The binder covers one face of a β-sheet, along with adjoining loop residues, on the bacterial small ribosomal subunit protein bS6. It is a nanobody, with three variable loops (CDR1, CDR2 and CDR3) on a conserved framework.

Target sequence: MIMKKYELTILFAKDNKEAESATTAILKGLGVKKIKSNSWGVKPLAYPIKKHTEALYIYFEFEADPKTAKELGLKLKLQENIIRSLLVIAE

Starting nanobody: QVQLQESGGGLVQAGGSLRLSCVASGRVFSLNWRVWFRQAPGKERKFVAAIIRGAPFYAESVKGRFTISRDNAKNTVHLQMNSLKPEDTAVYYCHSVSEEEGRAYWGKGTQVTVSS

This is the structural model for those sequences.
């Protein structure tokens, strides 16, 4: 098992109060390790995305093997409440 | 592949100013997110400021005092820090993300110490 460090930034609708806990539950359900999260709060967007002019930015750091990270990416694509997500490998 | 180098840290008295710089070098110049974090001794790393696709964002604790800017010609991002307070004392880290590569990069950090 080869563990890598990942960063995940998710943009949610500004009033989504359950966004952080729901995403943390997905990470835990996949067996992801060393989860750290930080809400950056509601921020204006440079341009509207799906008619939103603001988004709730939530930032995660965690460790996972690449297979688990790929599975996370697929699960996030199914989440209708996500305006945008970006999953990157950290170095 | 991409290397980030911070500069401009140091010791300054409360109320003073410092200007941090972060130069990106290497083969990749499509850094879509340019971010500053800071880490005080014994604390977790915290968001300070970012430029994401040209839009600046600030943590509430620094809003109005810090200004982030980007010089794309020099692959450099700056953090102008005014009205510094002792609670701003931390190691400041440059962080950048390439969406195209799916990769994030971190600098080694620069110490900022604000004395009362």
């Amino acid at each position: 098992m080869i563990m890598k460090k990942y960063e995940l930034t998710i943009l949610f609708a500004k009033d989504n109060k359950e966004a952080e806990s729901a995403t943390t539950a997905i990470l835990k359900g996949l067996g992801v390790k060393k989860i750290k999260s930080n809400s950056w709060g509601v921020k204006p967007l440079a341009y509207p995305i799906k008619k939103h002019t603001e988004a709730l930015y939530i930032y995660f750091e965690f460790e996972a093997d690449p297979k688990t990270a790929k599975e996370l990416g697929l699960k996030l694509k199914l989440q209708e409440n996500i305006i945008r997500s970006l999953l990157v490998i950290a170095e | 592949q991409v290397q980030l180098q911070e500069s401009g840290g140091g010791l300054v008295q409360a109320g003073g100013s410092l200007r941090l710089s972060c130069v990106a070098s290497g083969r990749v110049f499509s850094l879509n997110w340019r971010v500053w974090f800071r880490q005080a001794p014994g604390k977790e790393r915290k968001f300070v400021a970012a430029i994401i696709r040209g839009a600046p964002f600030y943590a509430e604790s620094v809003k109005g005092r810090f200004t982030i800017s980007r010089d794309n010609a020099k692959n450099t991002v700056h953090l102008q820090m005014n009205s510094l307070k002792p609670e701003d004392t931390a190691v400041y880290y440059c962080h950048s993300v390439s969406e195209e590569e799916g990769r994030a990069y971190w600098g080694k950090g620069t110490q900022v110490t604000v004395s009362s």

Every structure here is modelled, and every effect on binding is predicted from those models rather than measured. Residues are numbered sequentially along each chain, not by an antibody scheme. Each mutant is built from and compared with the best design so far, the incumbent. At first this is the starting nanobody, which has no reliably placed binding mode.

## Mutant 1: R53S and E99D

Combining R53S in CDR2 with E99D in CDR3 underperforms in silico. The first change removes a positive charge, and the second shortens an acidic side chain. Neither design docks convincingly, so contacts cannot explain the difference. The incumbent stays.

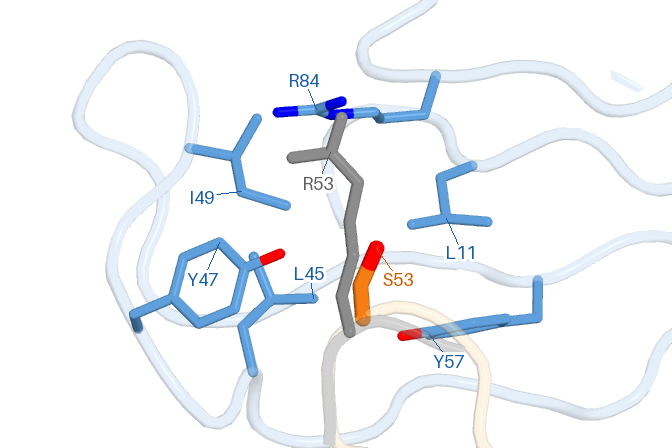
R53S near target L45, Y47 and R84, with the earlier binder overlaid on the new pose, the old side chain gray, the new one orange and target residues blue. Only one of the repeated predictions is pictured each time, with dashes for its possible hydrogen bonds; the description keeps to bonds found in a majority of the models.

## Mutant 2: V97Y

With V97Y in CDR3, predicted affinity falls. A large aromatic ring replaces a small branched side chain and may be harder to accommodate, but both poses are too uncertain to tell. V97 is retained.

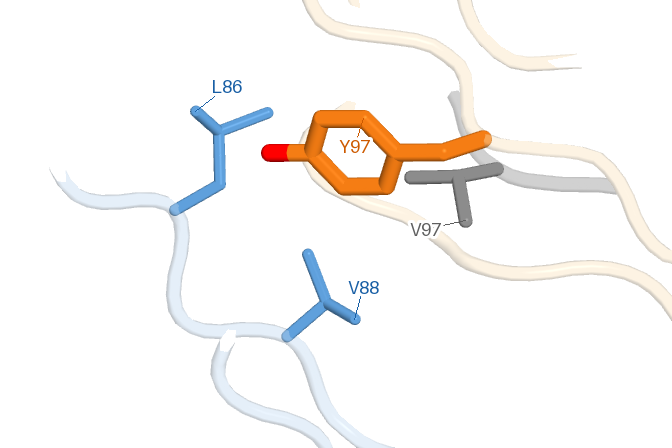
V97Y beside target L86 and V88.

## Mutant 3: R103S

R103S, also in CDR3, ranks lower than the incumbent. Serine gives up arginine's reach and charge, although without a dependable pose no particular lost interaction can be identified. Arginine remains.

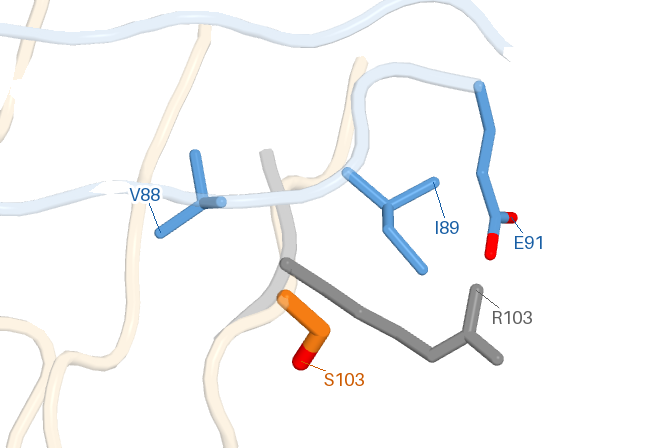
R103S with target V88, I89 and E91.

## Mutant 4: R53Y and A55R

The CDR2 pair R53Y and A55R scores above the incumbent and replaces it. The nanobody now settles into a defined pose, with its R55 lying against A46 in a target loop, while Y53 finds no consistent partner. Arginine's length plausibly helps it reach that loop, but this mutant alone cannot divide the credit.

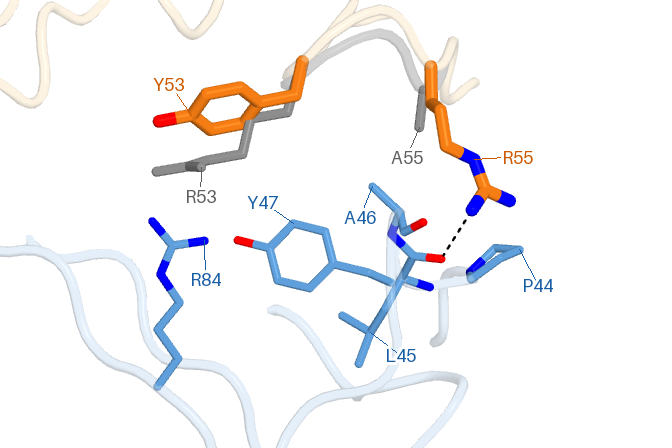
A55R and R53Y near target P44, L45, A46, Y47 and R84.

## Mutant 5: R103F

R103F in CDR3 is predicted to destabilize the complex severely and is discarded. The incumbent's R103 rests against target I89, whereas the mutant has no trustworthy pose. Phenylalanine might seem a natural partner for isoleucine, but the position apparently needs arginine's flexibility or polar tip.

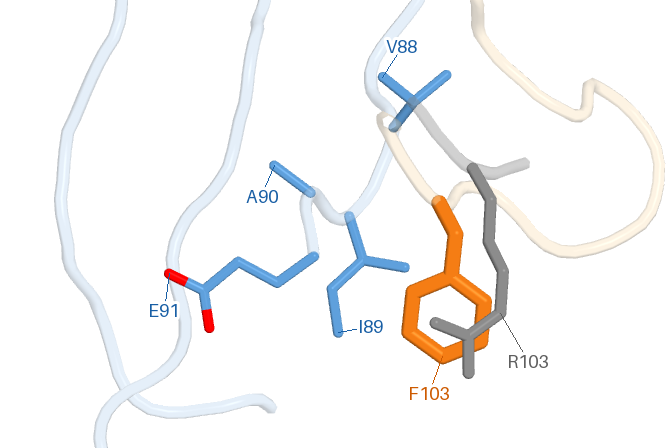
R103F, overlaid on the earlier design's pose, with target V88, I89, A90 and E91.

## Mutant 6: V28T

Predicted affinity rises with V28T in CDR1, and the change is carried forward. Neither residue makes persistent contact with the target, so the interface offers no explanation. Threonine has valine's shape with a hydroxyl replacing one methyl, which might suit a solvent-facing position.

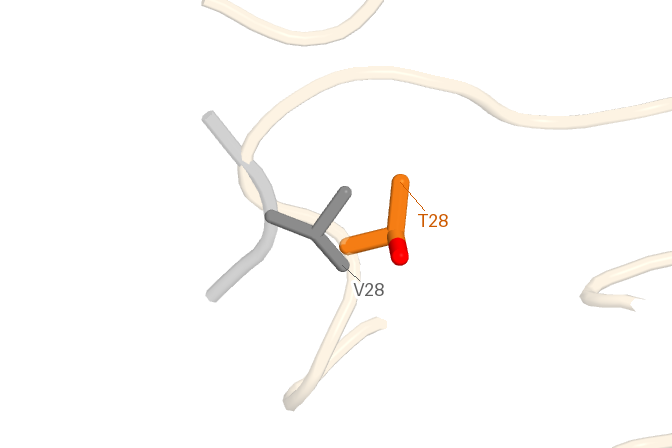
V28T, with no target residue close enough to draw.

## Mutant 7: I52V

I52V in CDR2 scores below the incumbent and is dropped. Both side chains only graze target W40, but elsewhere the binder's H95 stops packing against target E7. Removing one carbon may subtly shift how the nanobody sits, with consequences away from the changed residue.

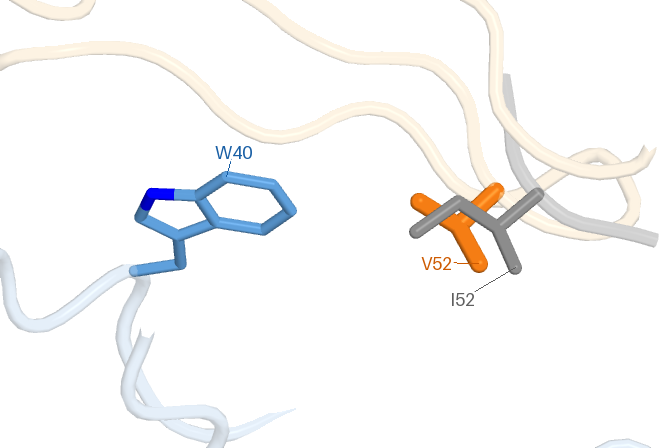
I52V next to target W40.

## Mutant 8: W33Y and A50S

Together, W33Y in CDR1 and A50S in CDR2 underperform badly in silico, so neither is kept. The binder's W33 spans target T9, W40 and L86, while A50 has no regular target contact. After the changes, the pose becomes uncertain. A smaller ring probably covers this largely nonpolar patch less well, though the serine could share the blame.

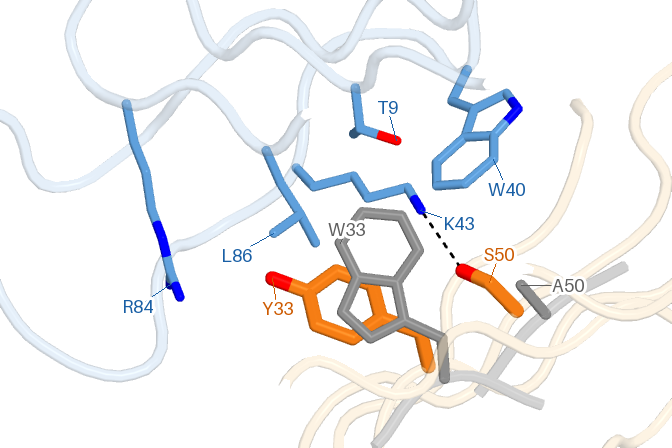
W33Y and A50S with target T9, W40, K43, R84 and L86.

## Mutant 9: G102K

G102K in CDR3 is predicted to stabilize the complex, giving a new incumbent. Glycine and lysine make the same backbone-to-backbone hydrogen bond with target I89, and the lysine side chain adds no contact. One possible explanation is that replacing flexible glycine helps the loop hold the shape needed to pair with the target strand.

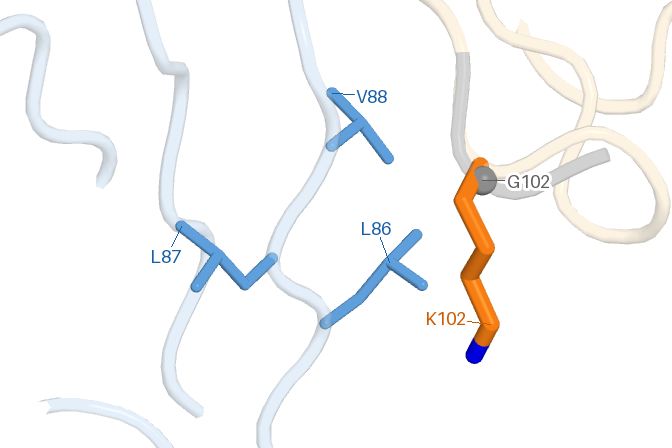
G102K alongside target L86, L87 and V88.

## Mutant 10: R55N

With R55N in CDR2, predicted affinity falls sharply. In the incumbent, R55 hydrogen-bonds to target Y57 and to the backbone of target P44; the mutant no longer docks reliably. Asparagine can also donate hydrogen bonds, but is probably too short to bridge these partners. R55 stays.

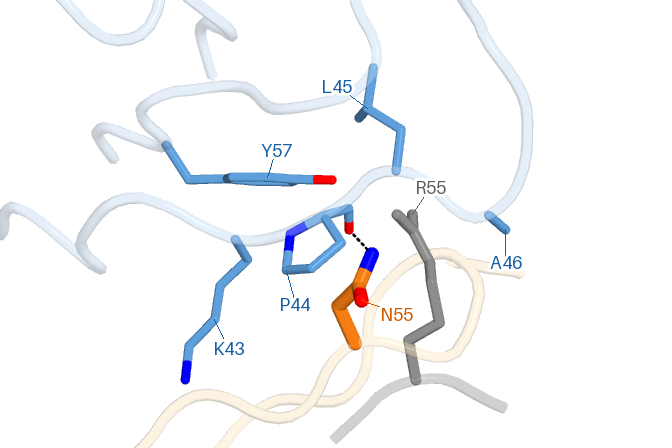
R55N near target K43, P44, L45, A46 and Y57.

## Mutant 11: F57W and A104R

F57W in CDR2 plus A104R in CDR3 ranks far lower and is set aside. The binder's F57 sits against target K43 and Y57. Its A104 nestles against target A90 and forms main-chain hydrogen bonds with I89 and E91. The mutant lacks a well-defined pose, and since both changes add bulk at close contacts, crowding at either site could be responsible.

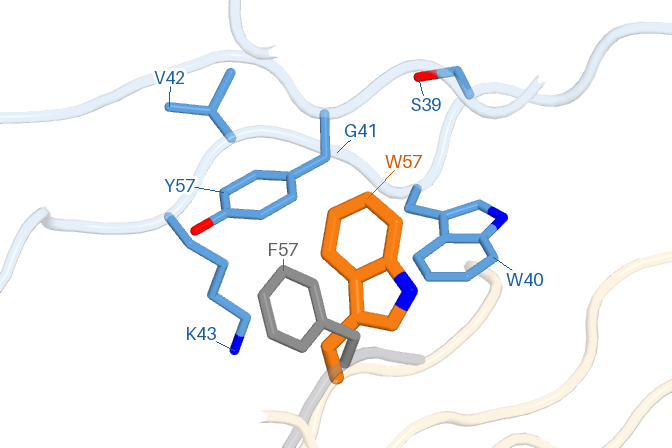
F57W, overlaid on the earlier design's pose, with target W40, K43 and Y57 among the residues drawn.

## Mutant 12: R103T and Y105R

The CDR3 changes R103T and Y105R score below the incumbent, which is retained. Its R103 touches target I89 and E91 and forms a salt bridge with E91, whereas T103 keeps only the packing against E91. R105 preserves tyrosine's contact with E91 and takes over the salt bridge, but binder A104 loses contact with target A90. Relocating the charge does not seem to compensate for the lost packing.

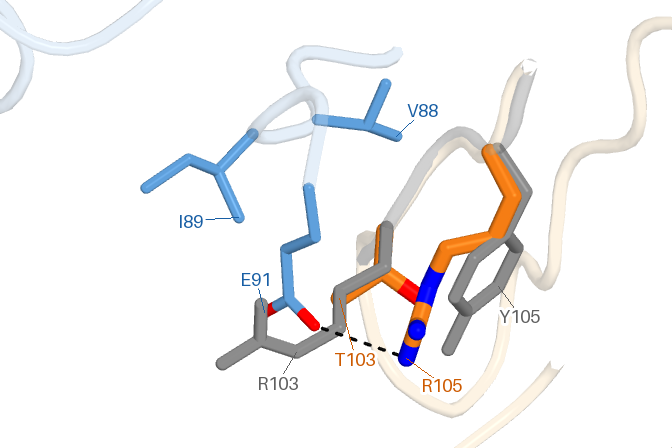
R103T and Y105R with target V88, I89 and E91.

## Mutant 13: K102S and R103L

K102S with R103L, both in CDR3, is predicted to destabilize the complex greatly and is not adopted. The incumbent has a backbone bond from K102 to target I89 and R103 contacts with I89 and E91, while the mutant cannot be placed with confidence. Serine could still make the backbone bond, but leucine cannot form a salt bridge. Given the earlier results at 103, losing arginine is the likelier cause.

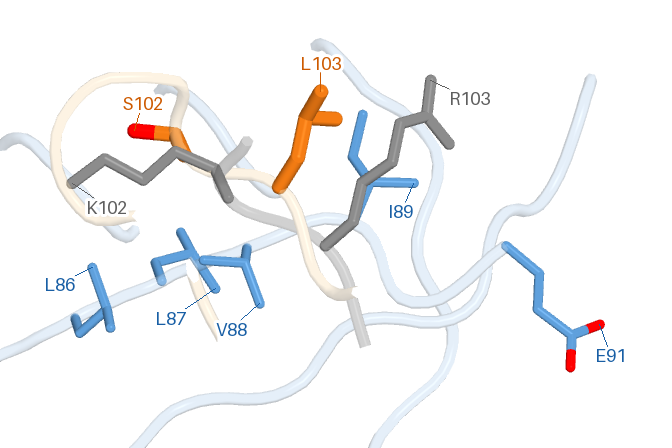
K102S and R103L along target L86, L87, V88, I89 and E91.

## Mutant 14: R55A

Restoring the original CDR2 alanine with R55A ranks much lower, so arginine is kept. A methyl group cannot reproduce the hydrogen bonds to target Y57 and the P44 backbone, and the pose again becomes unreliable. Because Y53 is still present, this isolates the importance of R55 and suggests that it drove the gain in mutant 4.

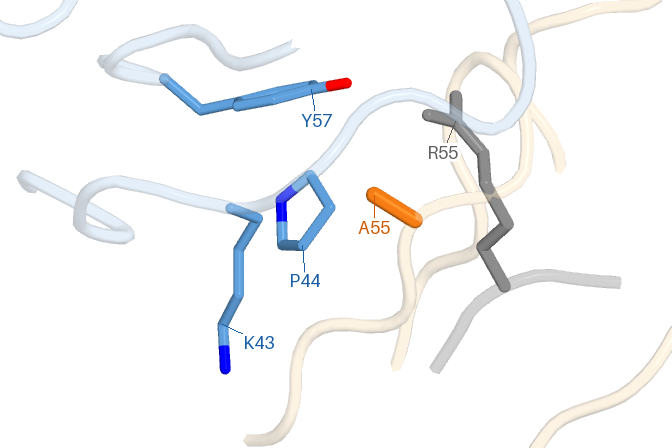
R55A with target K43, P44 and Y57.

## Mutant 15: F57I and V97I

F57I in CDR2 with V97I in CDR3 outperforms the incumbent by a wide margin in silico, and both are carried forward. I57 keeps phenylalanine's contacts with target K43 and Y57 and adds W40 and P44. V97 merely brushed target L86 and V88, whereas I97 packs against L86.

Nearby, the binder's Y58 backbone gains a hydrogen bond to target K43, and its E60 gains a salt bridge to the same lysine. R55 exchanges its hydrogen bond to P44 for packing against it. A more compact residue at 57 may let CDR2 sit closer while an extra carbon at 97 fills a gap, but neither change is tested alone.

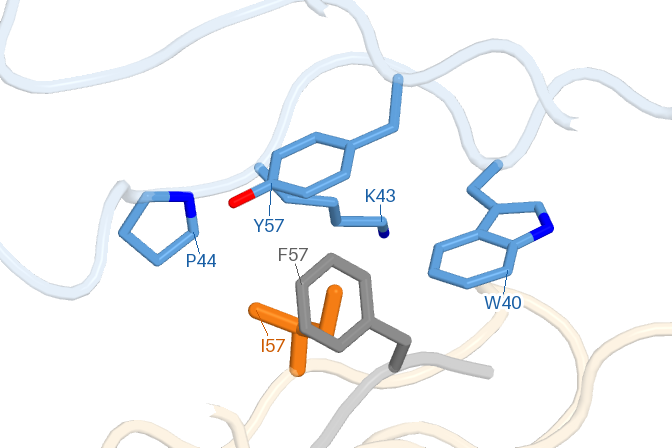
F57I among target W40, K43, P44 and Y57.

## Mutant 16: Y58L

Y58L in CDR2 leaves predicted affinity essentially unchanged, and the incumbent stands. Both residues hydrogen-bond to target K43 through their backbone, which probably explains why the aromatic ring is dispensable.

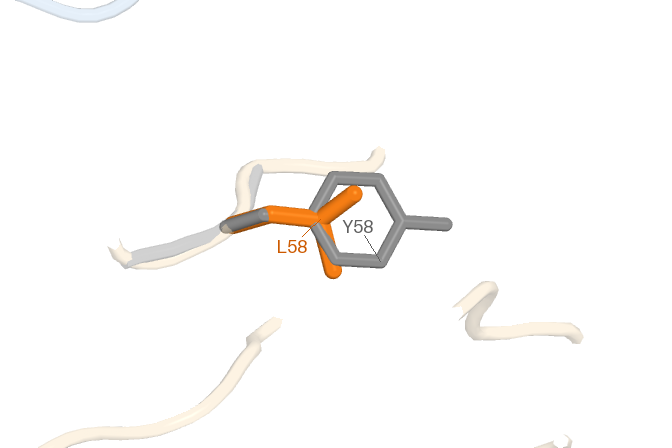
Y58L, with no target residue near enough to be shown.

## Mutant 17: Y53D and K102L

Y53D in CDR2 with K102L in CDR3 scores about level with the incumbent and does not displace it. Y53 only skims target A46, whereas D53 packs against and hydrogen-bonds to target Y47 and forms a salt bridge with R84. L102 retains the backbone bond to target I89.

Elsewhere, binder I52 gains contact with target Y57 and binder I97 with V88, but W33 loses target W40. That loss, or the cost of stripping water from charged groups, may offset the gains. Extra contacts need not raise predicted affinity.

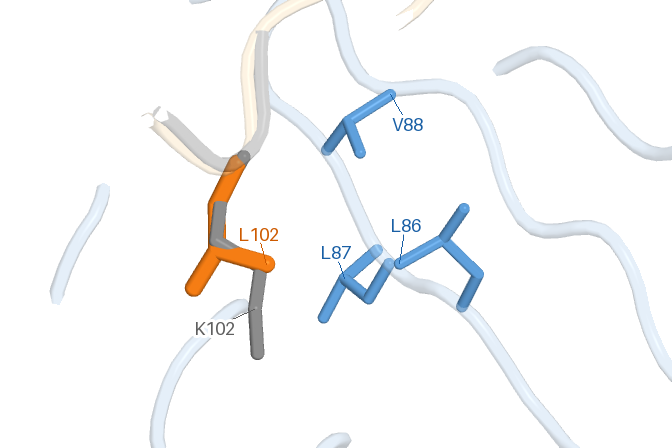
K102L beside target L86, L87 and V88.

## What this target wants

The best design is mutant 15, which carries V28T, R53Y, A55R, F57I, V97I and G102K. It ranks far higher than the starting nanobody and has a confidently modelled interface.

Final nanobody: QVQLQESGGGLVQAGGSLRLSCVASGRTFSLNWRVWFRQAPGKERKFVAAIIYGRPIYAESVKGRFTISRDNAKNTVHLQMNSLKPEDTAVYYCHSISEEEKRAYWGKGTQVTVSS

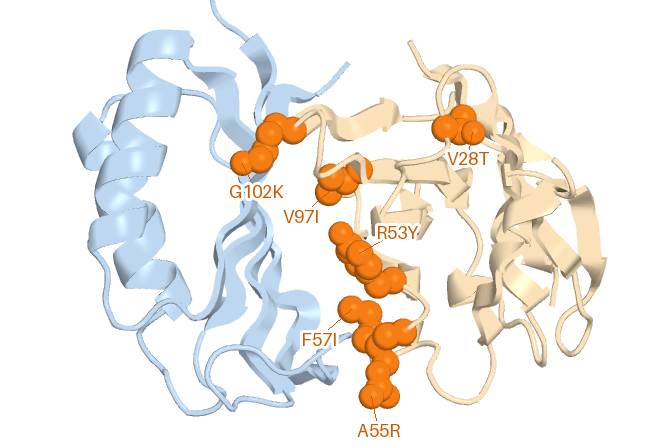
The whole final complex, with the target pale blue, the binder pale orange and side chains that differ from the start as orange spheres.

The predictions favor nonpolar side chains of the right size over the sheet: tryptophan at binder position 33 against target T9, W40 and L86, and isoleucines at 57, among W40, K43, P44 and Y57, and at 97, against L86. At binder position 55 they favor arginine, which in the final model lies against target P44 and A46 and hydrogen-bonds to the L45 backbone.

In CDR3, the models favor backbone pairing of binder 102 and 104 with target I89 and E91. Lysine is preferred to glycine at 102, and leucine appears tolerated. Position 103 calls for arginine, which finally packs against I89 and bonds to the E91 backbone, while alanine at 104 fits against A90.

Contacts never probed alone complete the modelled interface. Binder E44, R45, E60 and E99 form salt bridges with target K36, E61, K43 and R84, respectively. Binder H95 and W106 hydrogen-bond to target E7, and framework F37 and F47 cover target Y59 and W40.

The predictions argue against replacing either arginine at 55 or 103, trimming I52, or placing tyrosine at 97. With less certainty, since these changes come in pairs, they also disfavor shrinking W33 or adding bulk at 57 and 104.